Substitutions at the interface between an antibody Fv and a STAS domain protein

The target is a STAS domain-containing protein from Sphingomonadales. Its site combines helical surfaces with neighbouring loops and presents a mixture of charged, polar and hydrophobic side chains.

Target sequence: MPTITLPPRCDRAAAEALLPEMVAGLGSGALHINARDCTQIGQAMLQLLVSARRTGDGAVIDPSDHLLETARQLGLEAELFDGVAA

Starting Fv: VH: EVQLVQSGAEVKKPGASVKVSCKASGYTFTRHWMHWVRQAPGQGLEWIGGIDPESGETKYRQKFQGRVTMTADTSTSTVYMELSSLRSEDTAVYYCARESVLLSDDFFFFAIDVWGQGTLVTVSS VL: DVQVTQSPSSLSASVGDRVTITCRSSQSLDDGSGFNSLSWYLHKPGKAPQLLIYEASNRASGVPDRFSGSGSGTDFTLTISSLQPEDFATYYCMQNRYYPYTFGQGTKVEIK

All structures and effects on binding described here are computed predictions, not measurements. Numbering runs sequentially along each chain and follows no antibody scheme. Binder residues are labelled VH or VL, and residues without a chain label belong to the target.

In the starting design, CDR-H3 spans the target segments from Q40 to L46 and from H66 to L74. CDR-H1 and CDR-H2 gather around R72 and Q73, while CDR-L1 meets R9, T39 and Q40. Each trial modifies the running best, initially this design, and is compared with it.

Trial 1 combines VH V101→Y and VH F107→E in CDR-H3. The valine rests against Q73 and L74, with a backbone hydrogen bond to Q73, and the phenylalanine contacts R9, D11, Q40 and I41. The result is a large predicted loss. The variant cannot be placed reliably on the target, so its contacts offer no explanation. Added bulk at one position and a new charge at the other are both plausible causes.

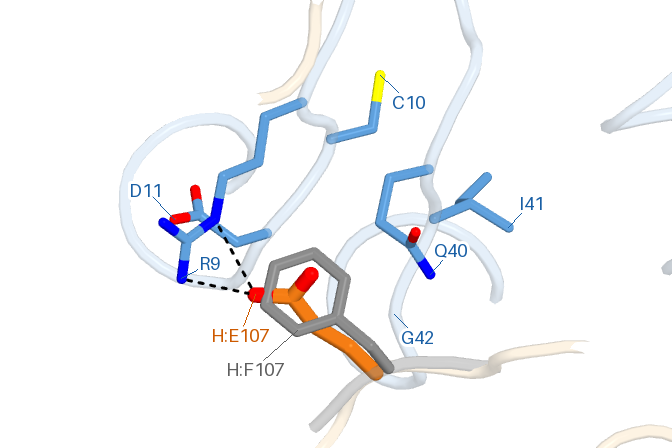
VH F107→E near R9, D11, Q40 and I41, with the old side chain in gray, the new one in orange and target residues in blue. Throughout, dashed lines are the polar contacts of just the one model drawn; a bond that most other predictions lack is treated as absent in the text.

Trial 2 makes VH E54→W in CDR-H2, where the glutamate forms a salt bridge with R72 but also lies near the negatively charged E77. Predicted binding is essentially unchanged, and the substitution is not kept. The tryptophan only grazes R72, while VH D106 picks up contact with Q43. Removing an attraction and a repulsion together may leave little net effect.

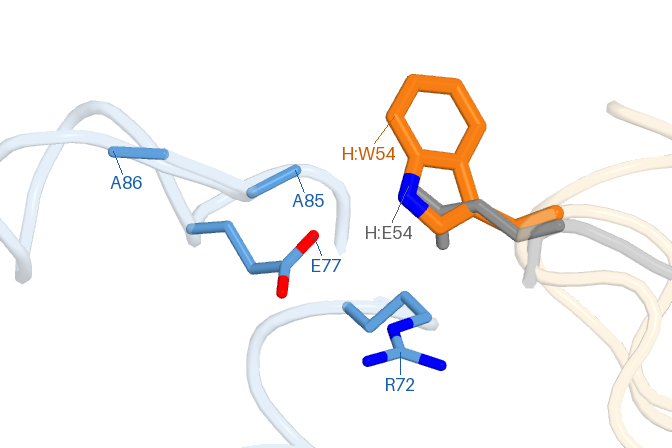
VH E54→W with target residues R72 and E77.

In trial 3, VH F109→Q replaces a CDR-H3 ring that lies against Q40. The prediction is about level, so the starting design remains the running best. The glutamine hydrogen-bonds to Q40, as VL D31 now does, but the backbone of VH F108 loses its bond to that residue. These interactions appear to be a roughly even exchange.

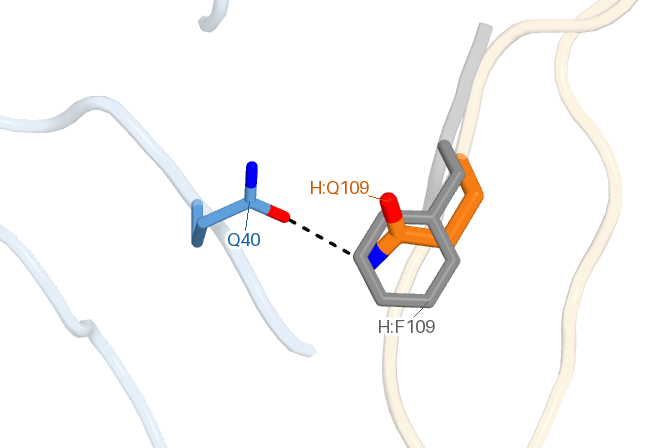
VH F109→Q beside target residue Q40.

Trial 4 pairs VH R31→K in CDR-H1 with VL E55→Q in CDR-L2. The arginine contacts Q73, and the glutamate has only marginal contact with Q40. The pair gives a predicted gain and becomes the running best. The lysine touches both R72 and Q73, while the glutamine stays peripheral. Hydrogen bonds appear from VL D31 to T39 and Q40 and from the VH E99 backbone to Q73, although VH F108 loses its bond to Q40 and VH F110 its contact with Q73. The benefit may lie in this rearranged polar network, and neither substitution can be credited alone.

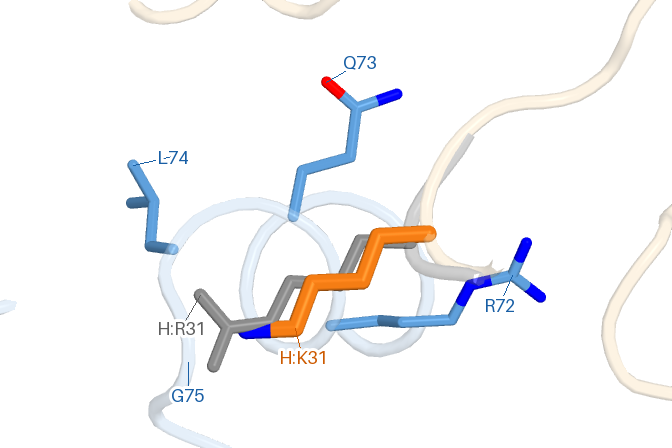
VH R31→K with target residues R72, Q73, L74 and G75.

Trial 5 introduces VH E54→R, reversing the charge of the glutamate that pairs with R72 and sits near E77. A predicted gain follows, and the arginine is carried forward. It forms a salt bridge with E77 and lies against R72 despite their like charges. Since tryptophan also removes the acid but brings no benefit, the new pairing with E77 is the likely source of the gain. R72 still has an acidic partner in VH D52.

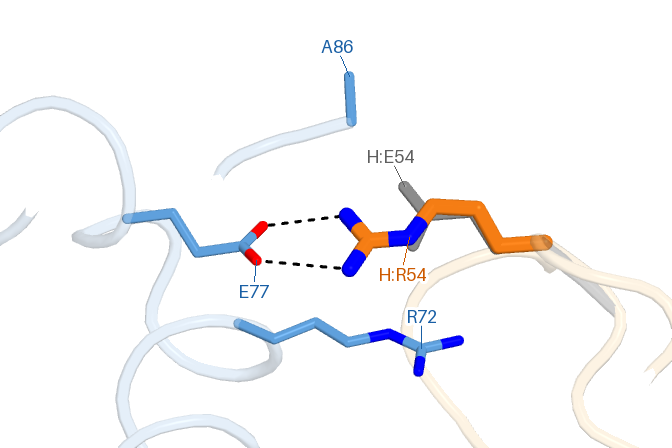
VH E54→R with target residues R72 and E77.

Trial 6 combines the reversion VH K31→R with VH F107→L. In the running best, the lysine touches Q73 and the phenylalanine touches R9, D11, Q40, I41 and G42. This yields a predicted gain, and both substitutions are kept. The arginine reaches R72, Q73 and G75 and makes a backbone hydrogen bond to R72, while the leucine retains D11, Q40 and I41. Elsewhere, VH F110 regains Q73 and VL S33 replaces VL D31 in bonding to T39, while the VH E99 bond to Q73 disappears. A smaller hydrophobic side chain may let CDR-H3 settle more comfortably, but its effect cannot be separated from the reversion.

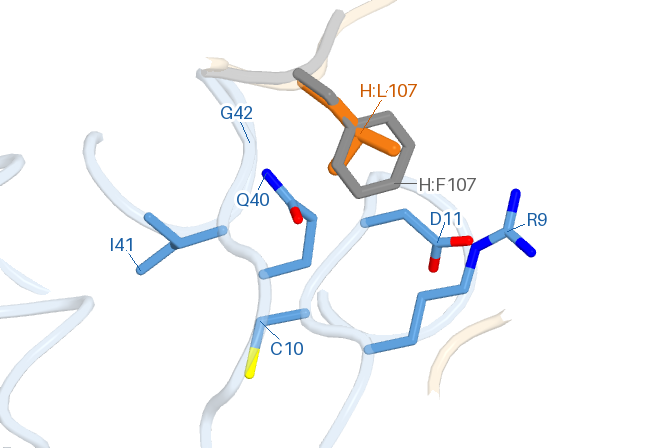
VH F107→L among target residues R9, D11, Q40, I41 and G42.

Trial 7 makes VH H32→R in CDR-H1 and VH D106→R in CDR-H3. The histidine hydrogen-bonds to Q73. The aspartate forms a salt bridge with R12 and hydrogen-bonds to the backbone of R12, Q43 and A44. The predicted loss is large. VH R32 still touches Q73 and bonds to its backbone, but VH R106 keeps only a main-chain bond with Q43 and brings positive charge close to R12. That repulsion and the missing bonds probably contribute, though VH R32 may also carry a cost.

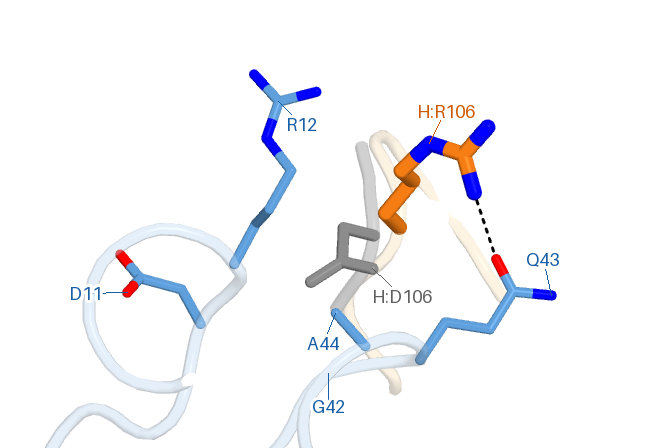
VH D106→R with target residues R12, G42, Q43 and A44.

In trial 8, VH L107→S and VH F110→S replace the leucine against D11, Q40 and I41 and the CDR-H3 ring against H66, E69, T70 and Q73. The variant shows a predicted loss. VH S107 merely brushes I41 and G42, VH S110 has no persistent contact, and VH V101 loses touch with L74. Serine is probably too small and polar to cover these surfaces, although the share of each position is unknown.

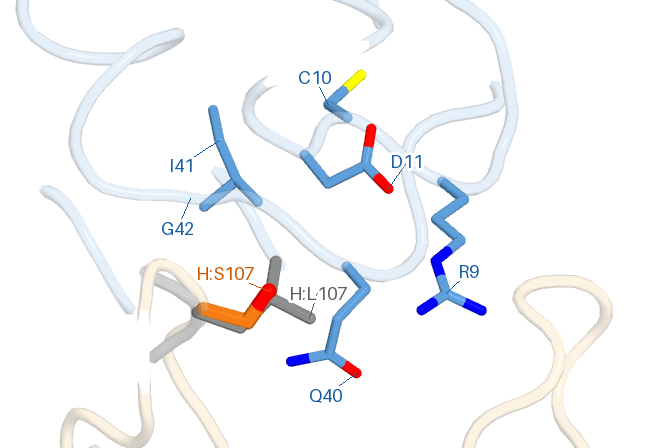
VH L107→S with target residues D11, Q40, I41 and G42.

Trial 9 tests VH L103→N and VH F109→T in CDR-H3, where the original side chains rest on Q43 and Q40, respectively. Together they produce a large predicted loss. Neither new residue maintains contact with the target, and VH D106 loses its salt bridge to R12 and its main-chain bond with Q43. The larger side chains may help position the loop. Glutamine is tolerated at VH position 109 in trial 3, so any requirement there seems to concern reach more than aromatic character.

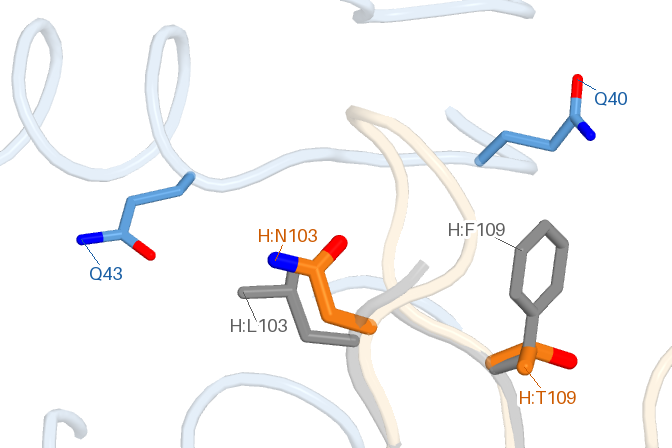
VH L103→N and VH F109→T with target residues Q40 and Q43.

Trial 10 applies VH R54→M and VH D106→N, neutralizing the residues that pair with E77 and R12. A large predicted loss results. The methionine scarcely reaches R72, and the asparagine holds only the main-chain bond with Q43. The removal of both salt bridges is a likely cause, but this trial alone does not apportion the effect.

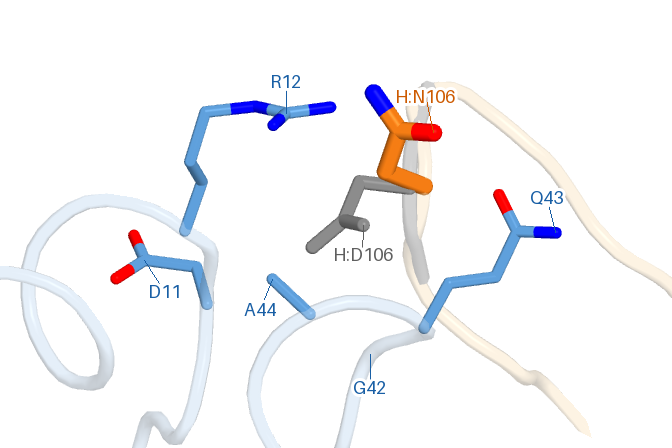
VH D106→N with target residues R12, G42, Q43 and A44.

Trial 11 joins the reversion VH L107→F to VH F108→R. The leucine contacts D11, Q40 and I41. The neighbouring phenylalanine sits among G42, Q43, L46, T70 and L74, with its backbone bonded to Q40 and I41. The outcome is a large predicted loss, and no dependable bound arrangement emerges. Because earlier designs accommodate VH F107, the more likely cause is the charge introduced beside the hydrophobic L46 and L74.

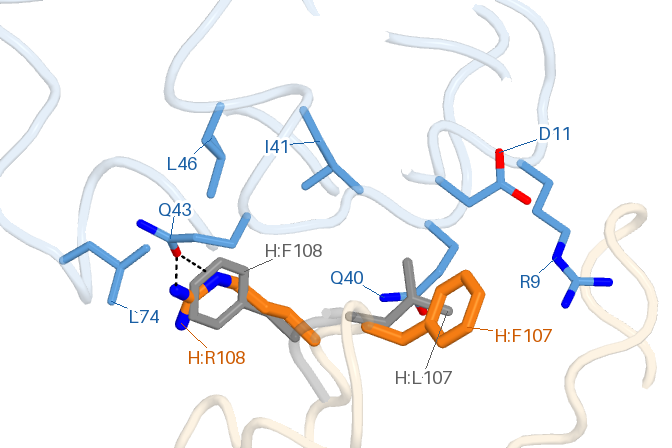
VH L107→F and VH F108→R with target residues D11, Q40, I41, Q43, L46 and L74.

Trial 12 makes VH V101→Y alone, at the valine that contacts Q73 and L74. This single substitution causes a large predicted loss. The tyrosine keeps the same partners and the backbone hydrogen bond to Q73, so the contacts do not explain the result. A large ring may be hard to accommodate here, and it could be enough to account for trial 1.

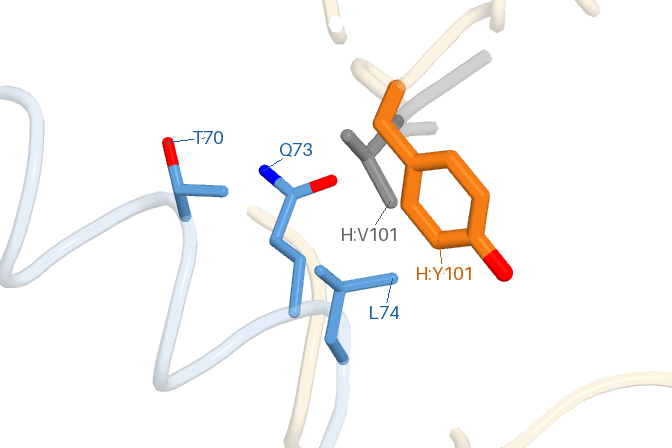
VH V101→Y with target residues T70, Q73 and L74.

Trial 13 isolates VH D106→N, changing the aspartate that pairs with R12 and bonds to the target backbone into a neutral amide of similar size. There is a predicted loss. The asparagine still bonds to Q43, but the salt bridge and the bonds to the R12 and A44 backbone are gone. Negative charge thus appears to matter, as expected beside an arginine and the backbone NH groups at the start of a helix. The larger loss in trial 10 suggests that VH R54→M adds a cost of its own.

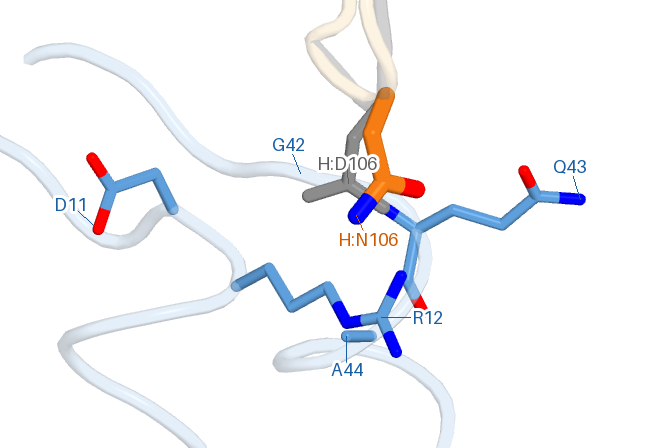
VH D106→N beside target residues D11, R12, G42, Q43 and A44.

In trial 14, VH S100→P alters a CDR-H3 serine that makes only glancing contact with Q73. The variant suffers a large predicted loss and has no reliable placement on the target. Proline restricts backbone geometry and removes a backbone NH, so it may distort the loop that carries much of the interface.

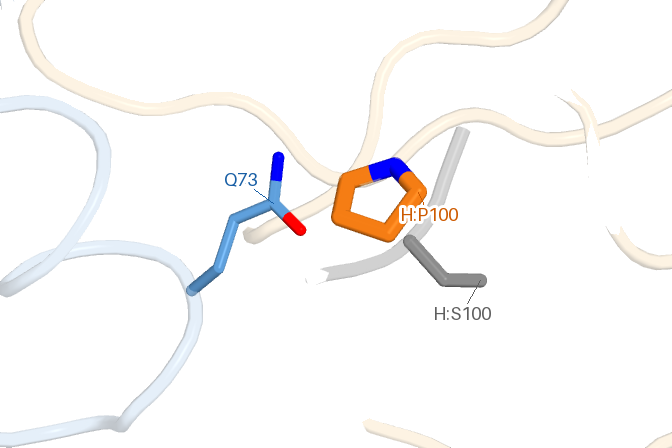
VH S100→P near target residue Q73, with the variant laid onto the earlier design's pose.

Trial 15 combines VH D106→N with VH F108→W, changing the acidic partner of R12 and the ring that contacts L46, T70 and L74. The combination brings a large predicted loss. The asparagine bonds to the Q43 and A44 backbone but lacks the salt bridge. The tryptophan gains a hydrogen bond to Q43 while losing L46 and the backbone bond to Q40. Since the loss exceeds that of VH D106→N alone, the bigger ring probably fits less well than phenylalanine.

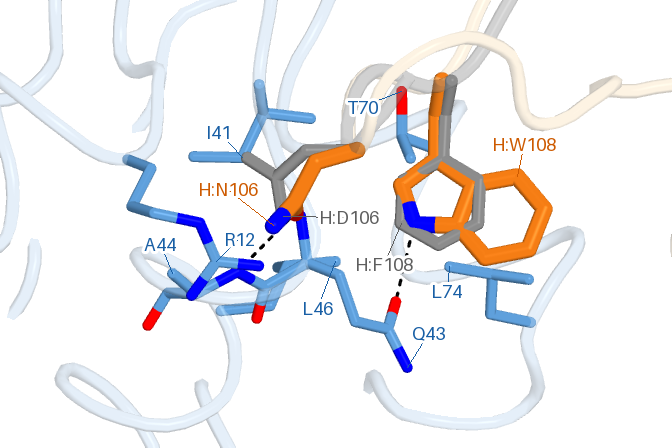
VH D106→N and VH F108→W with target residues R12, Q43, A44, L46, T70 and L74.

Trial 16 introduces VH R54→Y and VH D106→G at the residues that form salt bridges with E77 and R12. The prediction is a large loss. The tyrosine lies against R72 without engaging E77, and the glycine preserves only the main-chain bond with Q43. As in trial 10, neutral residues seem unable to stand in for the two charged ones.

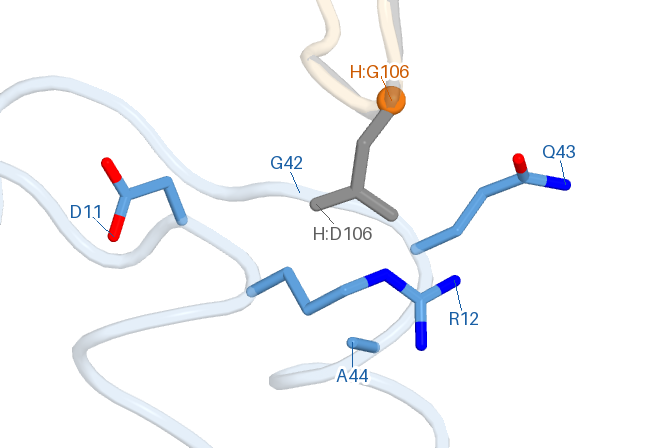
VH D106→G with target residues R12, G42, Q43 and A44.

Trial 17 makes VH R54→K, at the partner of E77, and VH F108→R, at the ring against L46, T70 and L74. It gives a large predicted loss, with a complex too uncertain for contacts to be assigned. Lysine preserves the positive charge, whereas VH F108→R also appears in trial 11 with the same result. That substitution is therefore the stronger suspect, although neither trial isolates it.

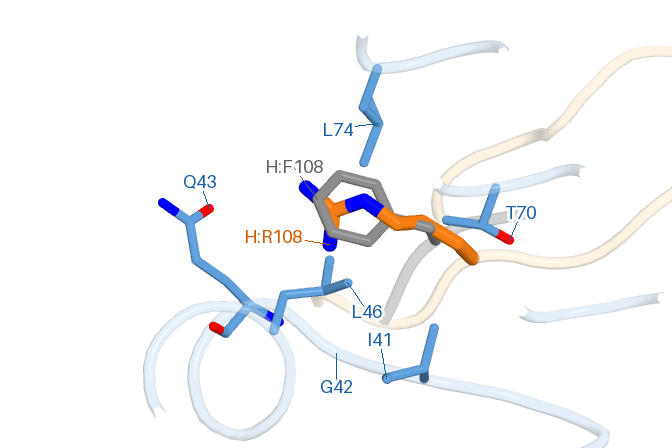
VH F108→R among target residues I41, G42, Q43, L46, T70 and L74.

Trial 18 pairs VH V101→Y with VH L107→I. The valine contacts Q73 and L74, and the leucine contacts D11, Q40 and I41. A large predicted loss follows. The tyrosine keeps the valine's partners, but the isoleucine no longer reaches Q40, and VH L103 loses Q43. The tyrosine alone produces a large loss in trial 12, so little can be concluded about isoleucine.

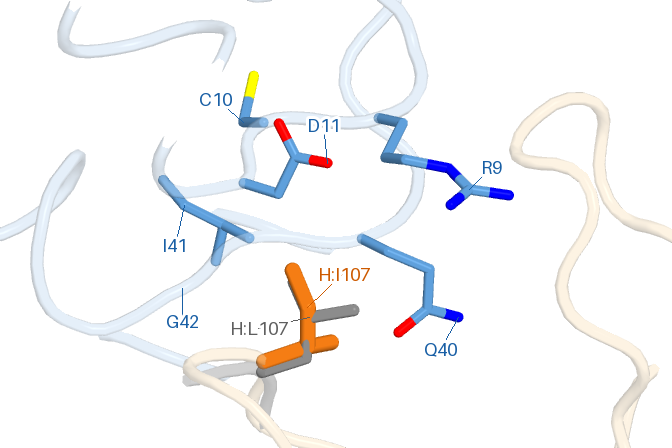
VH L107→I with target residues D11, Q40 and I41.

The best design overall is the one from trial 6. It differs from the start by VH E54→R, VH F107→L and VL E55→Q, with VH R31 restored. It shows a large predicted gain over the starting design, and its interface is modelled with confidence.

Final Fv: VH: EVQLVQSGAEVKKPGASVKVSCKASGYTFTRHWMHWVRQAPGQGLEWIGGIDPRSGETKYRQKFQGRVTMTADTSTSTVYMELSSLRSEDTAVYYCARESVLLSDDLFFFAIDVWGQGTLVTVSS VL: DVQVTQSPSSLSASVGDRVTITCRSSQSLDDGSGFNSLSWYLHKPGKAPQLLIYQASNRASGVPDRFSGSGSGTDFTLTISSLQPEDFATYYCMQNRYYPYTFGQGTKVEIK

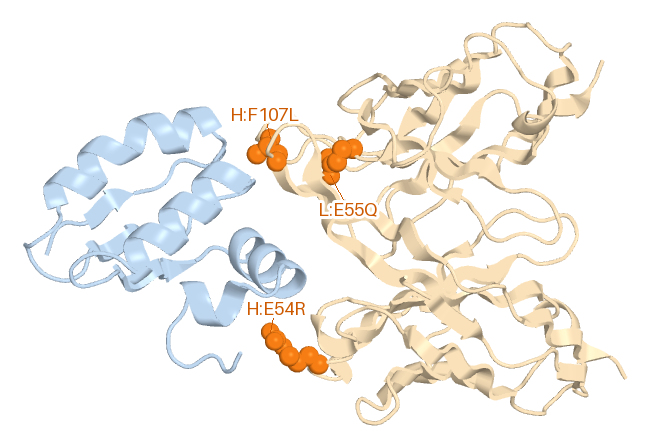
The whole final complex, with the target in pale blue, the binder in pale orange and the side chains that differ from the start as orange spheres.

Against this target, the predictions favor a largely hydrophobic CDR-H3 supported by well-placed charges. Phenylalanine is preferred at VH 108, against L46, T70 and L74, and a compact valine at VH 101. Aspartate at VH 106 engages both R12 and the backbone at Q43 and A44, while arginine at VH 54 pairs with E77. Leucine at VH 103 and VH 107 and phenylalanine at VH 110 cover the surrounding surface, although the evidence for them comes from paired substitutions. VH 109 accepts either phenylalanine or glutamine against Q40. VH T30, VH R31, VH H32 and VH D52 supply polar contacts around R72 and Q73, but their individual contributions are untested.

The predictions argue against removing the negative charge at VH 106, placing tyrosine at VH 101 or putting proline at VH 100, even though that position hardly meets the target. Less directly, they also disfavor arginine or tryptophan at VH 108 and the exchange of the loop's hydrophobic contact residues for short polar ones.